Target, the DUF2141 domain-containing protein from Hallella multisaccharivorax: MMLLTASVTSQDISNNCRMVVHIENIPILTNRIYLAVFKNAKEYDEDKPYRLVVCPVHKKSMSVRVSLPKGTYSVKIFQDLNNNRKVDTVFGIPREPYGLSNNINGFPNWKKTKFYVNGTKIVKIKMRYRL

Starting minibinder, 85 residues: EEEEEEEIERIIQAIAAQILRQYPNATLIYDRLSNGGMTLTAIFGDDDDDDDADYIIIEITPIKGKRPVYRARRRGPRSFRLKLR

Predicted structure:
């Protein structure tokens, strides 16, 4: 588990559910994927994720497993090409490869990208890269 | 308040940078806690099964009117030493 203080939680807010994010079409086989998980519109709009996963890229596709409580979430992914991203600036420069839950077109927001997790949820996200 | 949250984020970023300098292929997981703190988990290796990958968990907890408290745990055979300045 990822939490040092899990014994502080009272019950049923434990990480007993899971999303498996399948990331496809990663255009560049270097650097890192930043996968941000938001649990409400406020977090999404402020770009302050509940959880951020930063992992190296070695293949054009990969899977990231996230254990979390039952609930509604949104996922944003970008690939950091310059290695200068800070935690509080996860959503980066528009010209970097990116991916969104529900693979939406147009302007992303919480309502378009949200999805429900109860048990195990498979989330397929295709990376996009424009300029 | 907001200033304390920014300080915790600066500390966690500095620790993450130090980890990545020593272990550039580590996976980092940042969690925001309800008490205003943060947890940083560093996983060493690319084993994605439910097994015994080496990892370090660092939790930073705010204390009113004081510097945040740091706690760290290790699991697995790999030794990792983090110097906090």
């Amino acid at each position: 588990m990822m939490l040092l203080t899990a014994s502080v939680t009272s019950q049923d807010i434990s990480n007993n559910c899971r999303m498996v994010v399948h990331i496809e079409n990663i255009p560049i086989l270097t650097n890192r994927i930043y996968l941000a998980v938001f649990k409400n519109a406020k977090e999404y709009d402020e770009d302050k994720p509940y959880r951020l996963v930063v992992c190296p890229v070695h293949k054009k596709s990969m899977s990231v497993r996230v254990s979390l409580p039952k609930g509604t979430y949104s996922v944003k992914i970008f690939q950091d090409l310059n290695n200068n991203r800070k935690v509080d600036t996860v959503f980066g420069i528009p010209r970097e490869p990116y991916g969104l839950s529900n693979n939406i077109n147009g302007f992303p927001n919480w309502k378009k990208t949200k999805f429900y997790v109860n048990g195990t949820k498979i989330v397929k996200i295709k990376m996009r890269y424009r300029l | 308040e907001e200033e304390e949250e920014e300080e915790i984020e600066r500390i966690i970023q500095a620790i993450a940078a130090q980890i990545l300098r020593q272990y550039p292929n580590a996976t980092l997981i940042y969690d925001r806690l309800s008490n205003g703190g943060m947890t940083l988990t560093a996983i060493f290796g690319d084993d994605d099964d439910d097994d015994d990958a080496d990892y370090i968990i660092i939790e930073i907890t705010p204390i009113k009117g004081k510097r945040p408290v740091y706690r760290a745990r290790r699991r697995g055979p790999r030794s990792f030493r983090l110097k906090l300045r």

The site centres on a target strand, whose Tyr50, Leu52 and Val54 form backbone hydrogen bonds with Arg32, Tyr30 and Leu28 in the binder's first strand. Binder Asp31 makes a salt bridge with target Arg51, and the binder's first helix rests against target Arg32 and Val87. All structures and binding changes here are computed, and none is confirmed by measurement. Each candidate is built on the current lead, initially the starting design.

Predicted effect on affinity, p.Ile29Tyr: detrimental. In the binder's first strand, Ile29 lies against target Arg51 and Val53. Tyrosine keeps Val53 and hydrogen-bonds to the backbone of target Arg65, but loses Arg51 as the binder shifts. The larger ring may fit this spot poorly.

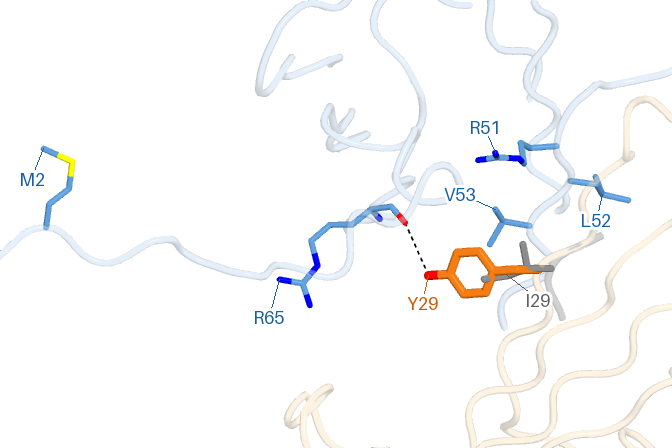
The p.Ile29Tyr swap, old side chain gray and new orange, with target Arg51, Val53 and Arg65 in blue. Throughout, dashed lines are the polar contacts of just the one model drawn; the description keeps to bonds found in a majority of the models.

Upon p.Leu20Lys, the complex is predicted to form far less readily. The helix residue Leu20 leans on target Arg32, whereas the lysine variant has no reliable placement. A positive charge beside that arginine is a plausible cause.

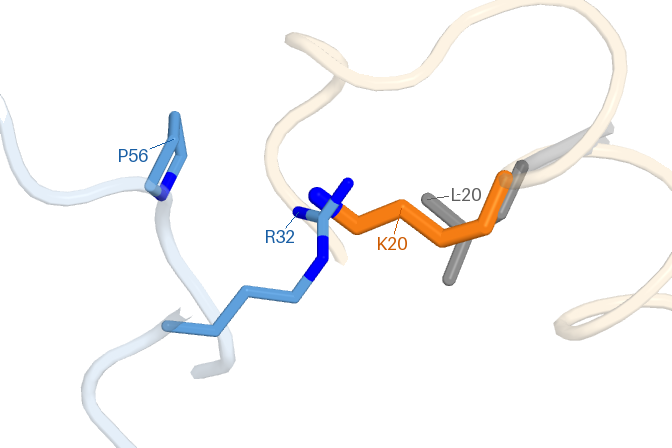
The p.Leu20Lys swap, overlaid on the earlier pose, with target Arg32 and Pro56.

The p.Gln13Glu change seems to do nothing to predicted binding. This helix position loses its contact with target Val87 and the binder moves, suggesting that the contact contributes little.

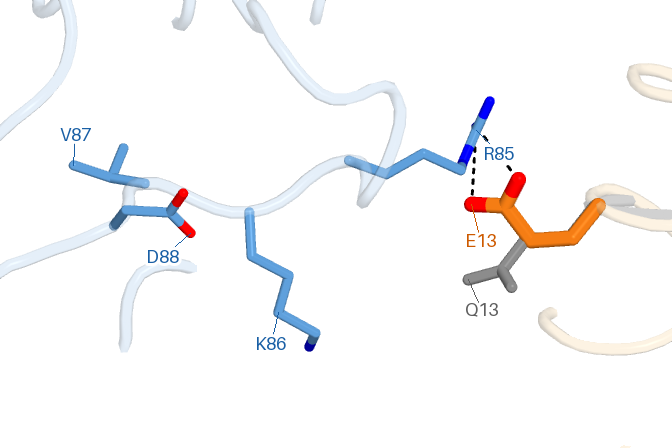
The p.Gln13Glu swap with target Arg85 through Asp88.

Predicted effect on affinity, p.Asn25Gly, p.Asp31Ser, p.Arg32Leu and p.Arg73Gln: strongly detrimental. No dependable binding mode emerges. In the current lead, Asn25 only grazes the target and Arg73 has no stable contact, so suspicion falls on the strand swaps. Serine cannot keep the salt bridge to target Arg51, and leucine replaces a residue bonded to the backbone of target Pro49 and Tyr50.

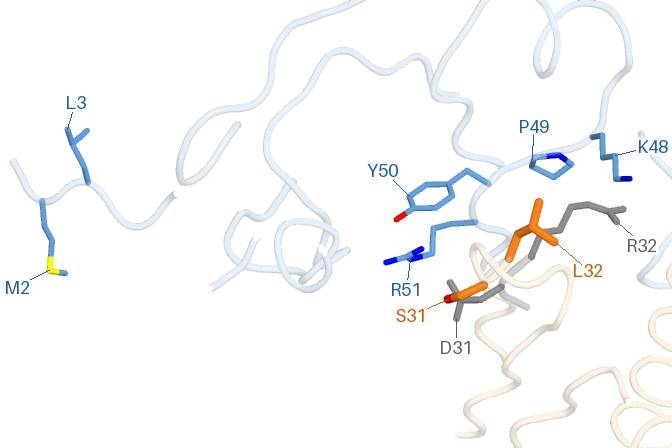
The p.Asp31Ser and p.Arg32Leu swaps with target Lys48 through Arg51.

With p.Glu9Asp, p.Gln13Asp, p.Asn25Leu and p.Ala26Leu, the complex is expected to form less readily. Neither helix aspartate holds a contact, and both loop leucines merely brush the target around Pro56. As the binder shifts, its Tyr30 leaves target Val87 and its Arg32 loses the hydrogen bond to target Pro49. No single swap can be blamed.

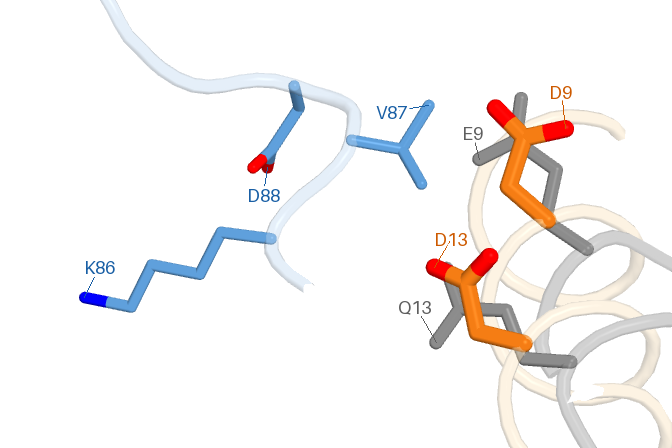
The p.Gln13Asp and p.Glu9Asp swaps with target Lys86, Val87 and Asp88.

Together, p.Gln13Met, p.Leu28Arg, p.Ile29Leu and p.Asp31Pro seem to hurt predicted binding badly. The binder cannot be placed with confidence. Apart from the helix swap at 13, all fall in the strand running along target Arg51 to Val54, where either a new charge or a proline could disturb pairing.

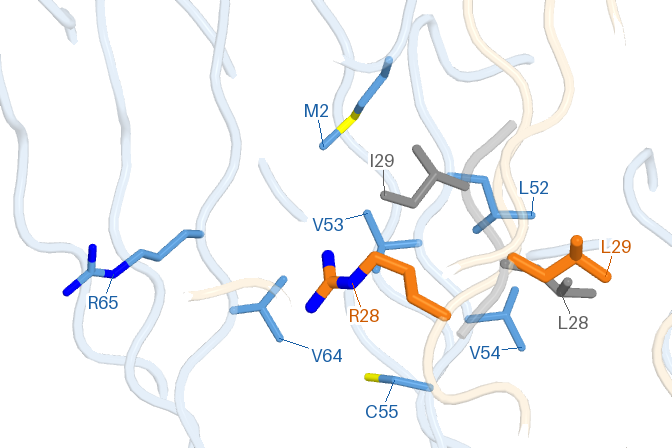
The p.Ile29Leu and p.Leu28Arg swaps, overlaid on the earlier pose, with target Leu52 through Cys55.

Predicted effect on affinity, p.Asp31Pro alone: strongly detrimental. This swap is enough to leave the binder without a reliable placement. Proline removes the charge that pairs with target Arg51, and its ring restricts the backbone in a way that suits strands poorly. Both may contribute.

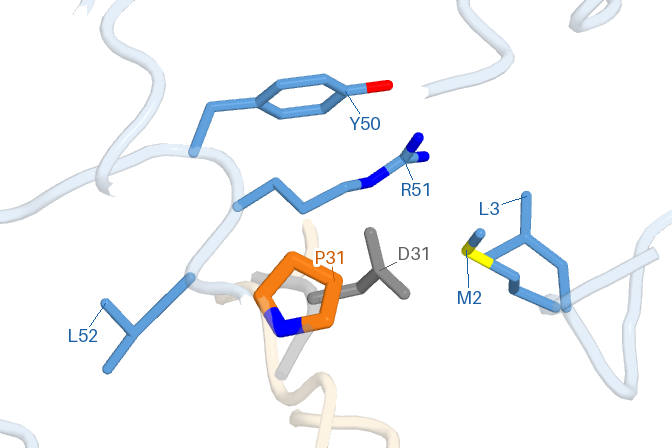
The p.Asp31Pro swap, overlaid on the earlier pose, with target Tyr50, Arg51 and Leu52.

Upon p.Tyr30Ile, the modelled complex forms more readily, and this candidate becomes the current lead. Tyrosine touches target Leu52, Val54 and Val87, while isoleucine keeps only the packing and backbone bond with Leu52. The binder resettles, bringing its Leu28 against target Val54 and its Arg32 against target Lys48, while other contacts with target Val53, Cys55 and Val87 lapse. A compact, beta-branched residue may let the strands sit together better.

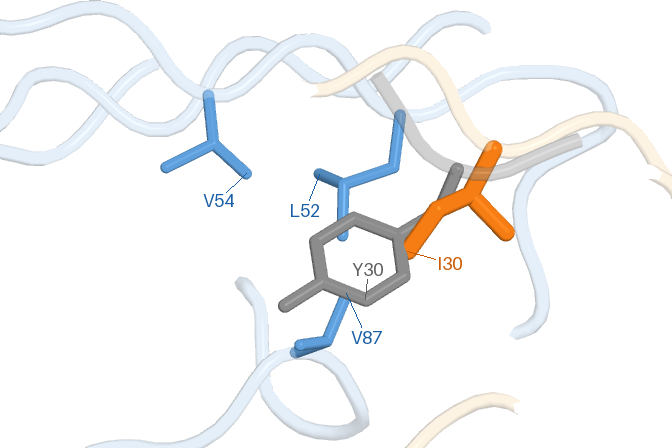
The p.Tyr30Ile swap with target Leu52, Val54 and Val87.

On this new lead, p.Gln13Glu seems to leave predicted binding about the same. Binder Gln13 now hydrogen-bonds to and rests against target Asp88, whereas glutamate only skims target Arg85. Again, this helix position's contacts look dispensable.

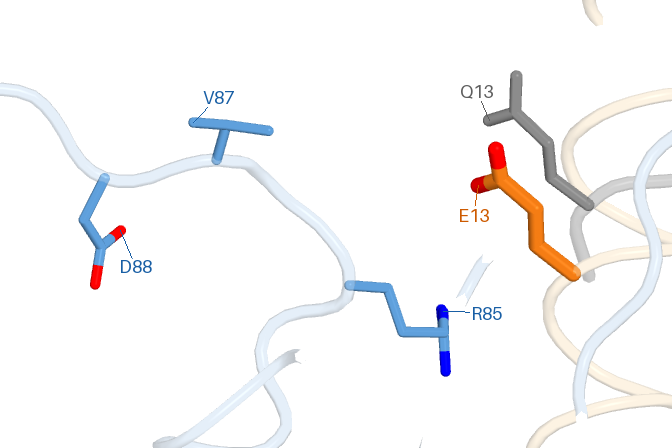
The p.Gln13Glu swap with target Arg85, Val87 and Asp88.

Effect on affinity, p.Thr27Ser: none expected. Thr27, in the binder's first strand, only grazes target Val53 through Pro56, so its methyl group probably matters little. Serine touches target Leu4 without evident benefit, and the current lead keeps threonine.

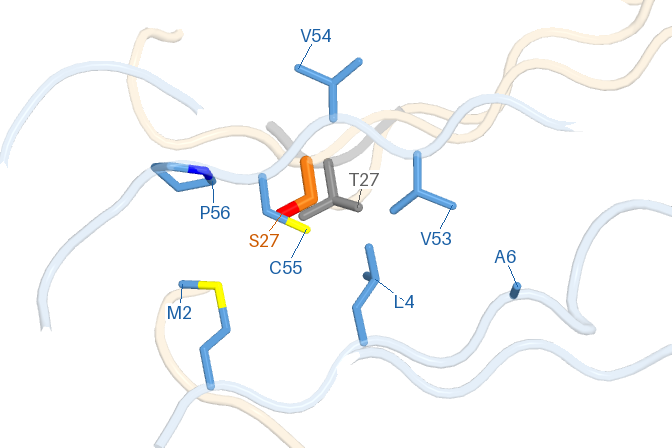
The p.Thr27Ser swap with target Leu4 and Val53 through Pro56.

With p.Glu9Gln, p.Ile29Tyr, p.Ile30Val and p.Asp50Ser, the complex is predicted to form less readily. Binder Tyr29 trades target Ala6 and Arg51 for Val53. The shorter Val30 keeps its backbone bond to target Leu52 but loses the packing. Binder Gln9 and Ser50 have no lasting contacts, making the strand swaps the likelier causes.

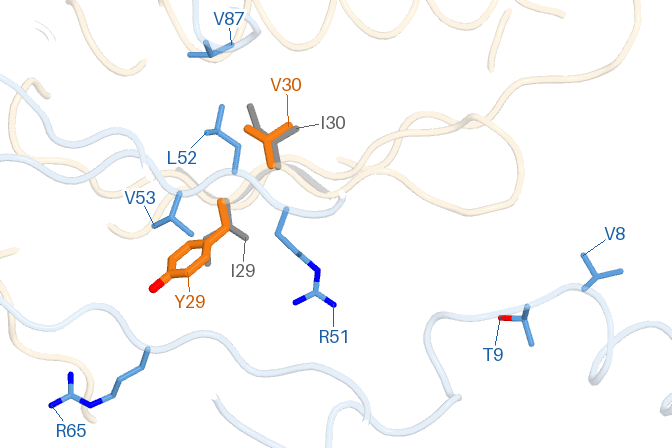
The p.Ile29Tyr and p.Ile30Val swaps with target Arg51, Leu52 and Val53.

The p.Pro24Ala change seems to make no difference to computed binding. This loop residue hydrogen-bonds to target Arg32 through its backbone, which alanine can also do. The backbone of binder Leu20 gains a bond to the same arginine, but the swap is not kept.

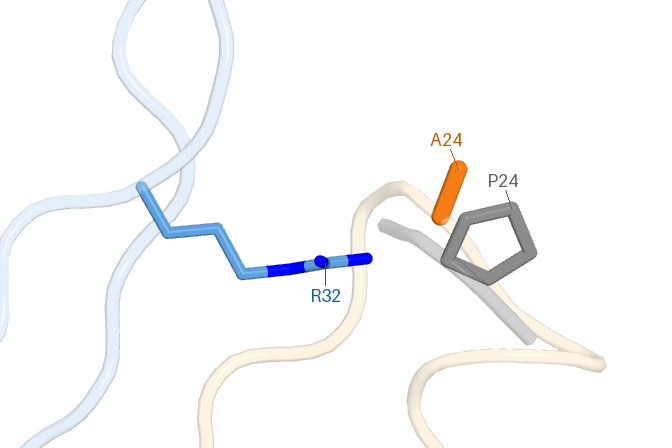
The p.Pro24Ala swap with target Arg32.

Predicted effect on affinity, p.Asp31Glu, p.Arg32Thr, p.Asp48Glu and p.Ile57Val: detrimental. Binder Glu31 retains the salt bridge to target Arg51, although Ile29 slips off that residue. Binder Thr32 keeps the hydrogen bonds but no longer reaches target Lys48. Loop position 48 moves from target Leu3 to Arg65, and position 57 stays out of steady contact. The lost packing may explain the decline.

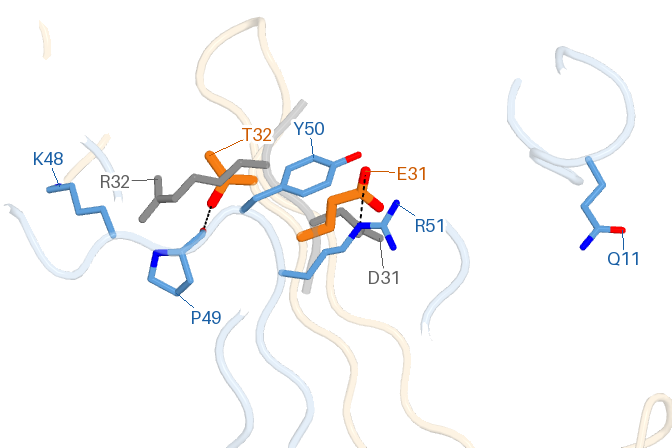
The p.Arg32Thr and p.Asp31Glu swaps with target Lys48 through Arg51.

Upon p.Glu9Leu, p.Leu20Asn, p.Ala26Leu and p.Ile29Met, the modelled complex forms far less readily. Binder Leu9 meets target Asp88, Met29 lies on target Arg51 and Val53, and Leu26 remains peripheral. Binder Asn20 replaces packing against target Arg32 with a hydrogen bond, and Leu28 loses its packing with target Val54. These nonpolar losses may matter, but the contacts do not clearly explain so large a drop.

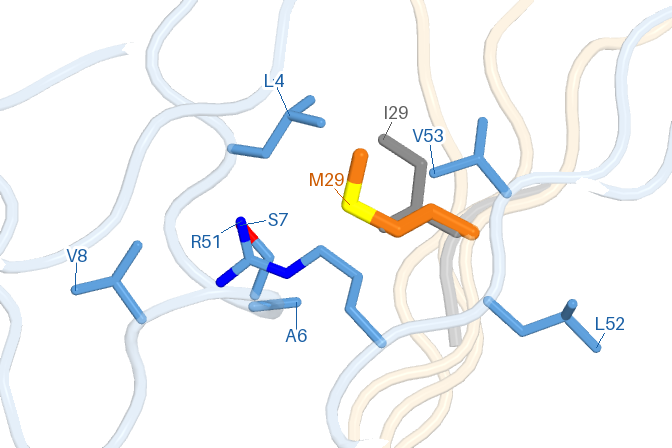
The p.Ile29Met swap with target Ala6, Arg51 and Val53.

The p.Arg32Glu change seems to hurt predicted binding severely. Backbone pairing with target Tyr50 survives, but the contact with target Lys48 and the hydrogen bond to target Pro49 disappear. The new carboxylate also sits near target Glu43, which probably repels it.

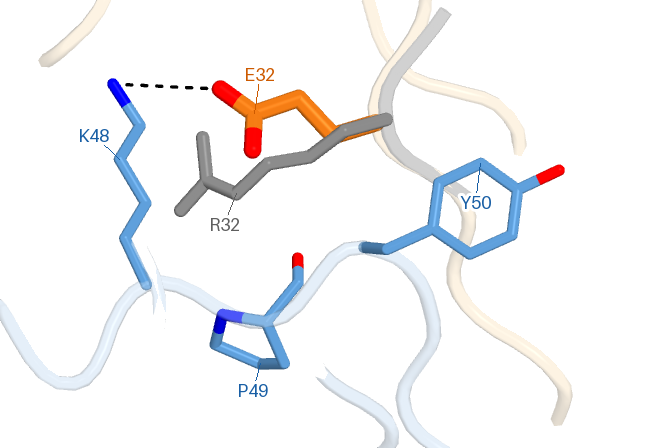
The p.Arg32Glu swap with target Lys48, Pro49 and Tyr50.

Predicted effect on affinity, p.Ile30Tyr, p.Asp31Asn, p.Ile57Thr and p.Ser79Val: detrimental. Binder Tyr30 regains target Val54, while Leu28 stops packing there and Ile29 moves from target Arg51 to Val53. Binder Asn31 hydrogen-bonds to target Arg51 in place of the salt bridge, and positions 57 and 79 hold no contacts. Undoing the earlier gain at position 30 is a plausible cause.

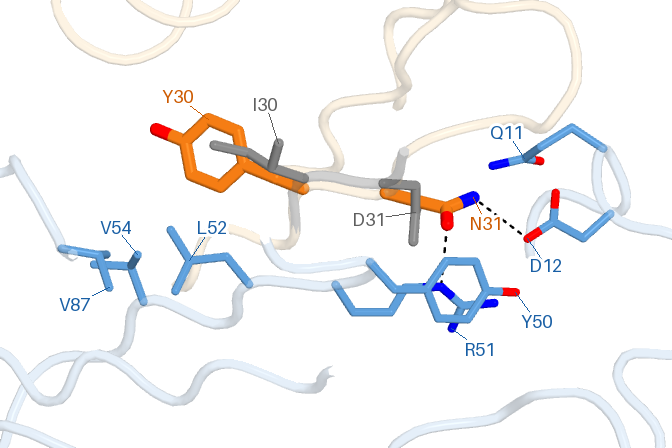
The p.Ile30Tyr and p.Asp31Asn swaps with target Arg51, Leu52 and Val54.

With p.Asp31Asn, p.Asp48Arg, p.Asp51Pro and p.Arg75Lys, the complex is predicted to form more readily, and this candidate becomes the current lead. Binder Asn31 exchanges the salt bridge for a hydrogen bond and packing with target Arg51. In the loop, the long Arg48 lies against target Cys55 and bonds to the backbone of target Ser63, whereas aspartate touches target Leu3. Binder Pro51 and Lys75 have no stable contacts. The new loop contacts may help, but no swap is tested alone.

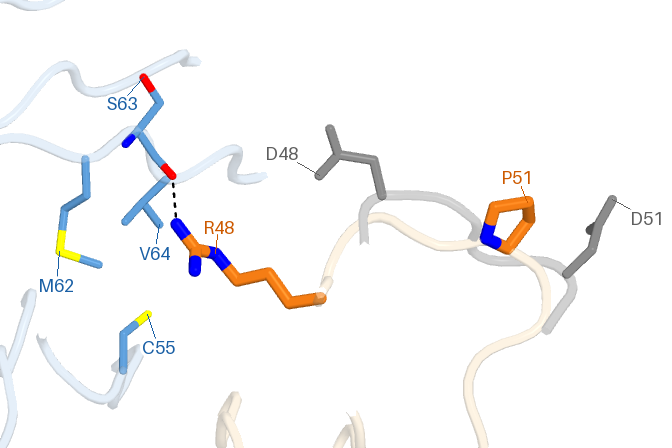
The p.Asp48Arg and p.Asp51Pro swaps, with the old binder overlaid on the new pose, and target Cys55 and Ser63.

The best design overall carries p.Tyr30Ile, p.Asp31Asn, p.Asp48Arg, p.Asp51Pro and p.Arg75Lys. Its interface is modelled with confidence, and it is predicted to bind far better than the starting design.

Final sequence: EEEEEEEIERIIQAIAAQILRQYPNATLIINRLSNGGMTLTAIFGDDRDDPDADYIIIEITPIKGKRPVYRARRKGPRSFRLKLR

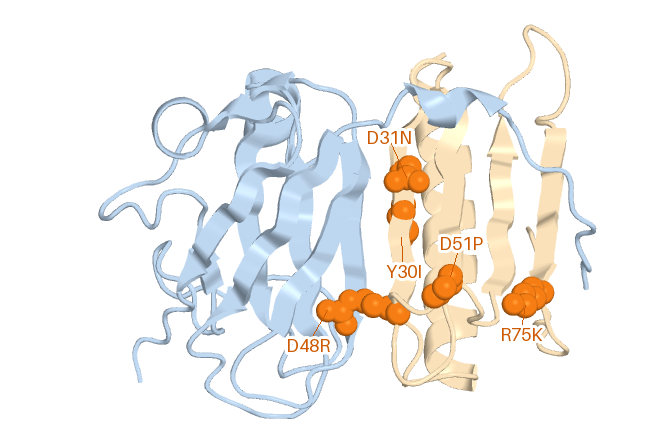
The final complex, target pale blue and binder pale orange, with side chains that differ from the start as orange spheres.

The predictions favor a binder strand whose positions 28, 30 and 32 pair with target Val54, Leu52 and Tyr50. Leucine at 28 supplies packing, and isoleucine does better than tyrosine at both 29 and 30. Position 31 suits a polar partner for target Arg51, such as aspartate or asparagine, and position 32 suits an arginine that reaches target Lys48 and Pro49. Outside the strand, the favored design has leucine at 20 against target Arg32 and, with less certain benefit, arginine at 48 beside target Cys55 and Ser63.

Binder positions 13, 24 and 27 tolerate the modest single swaps tried. The predictions argue most strongly against lysine at 20, proline at 31 and glutamate at 32.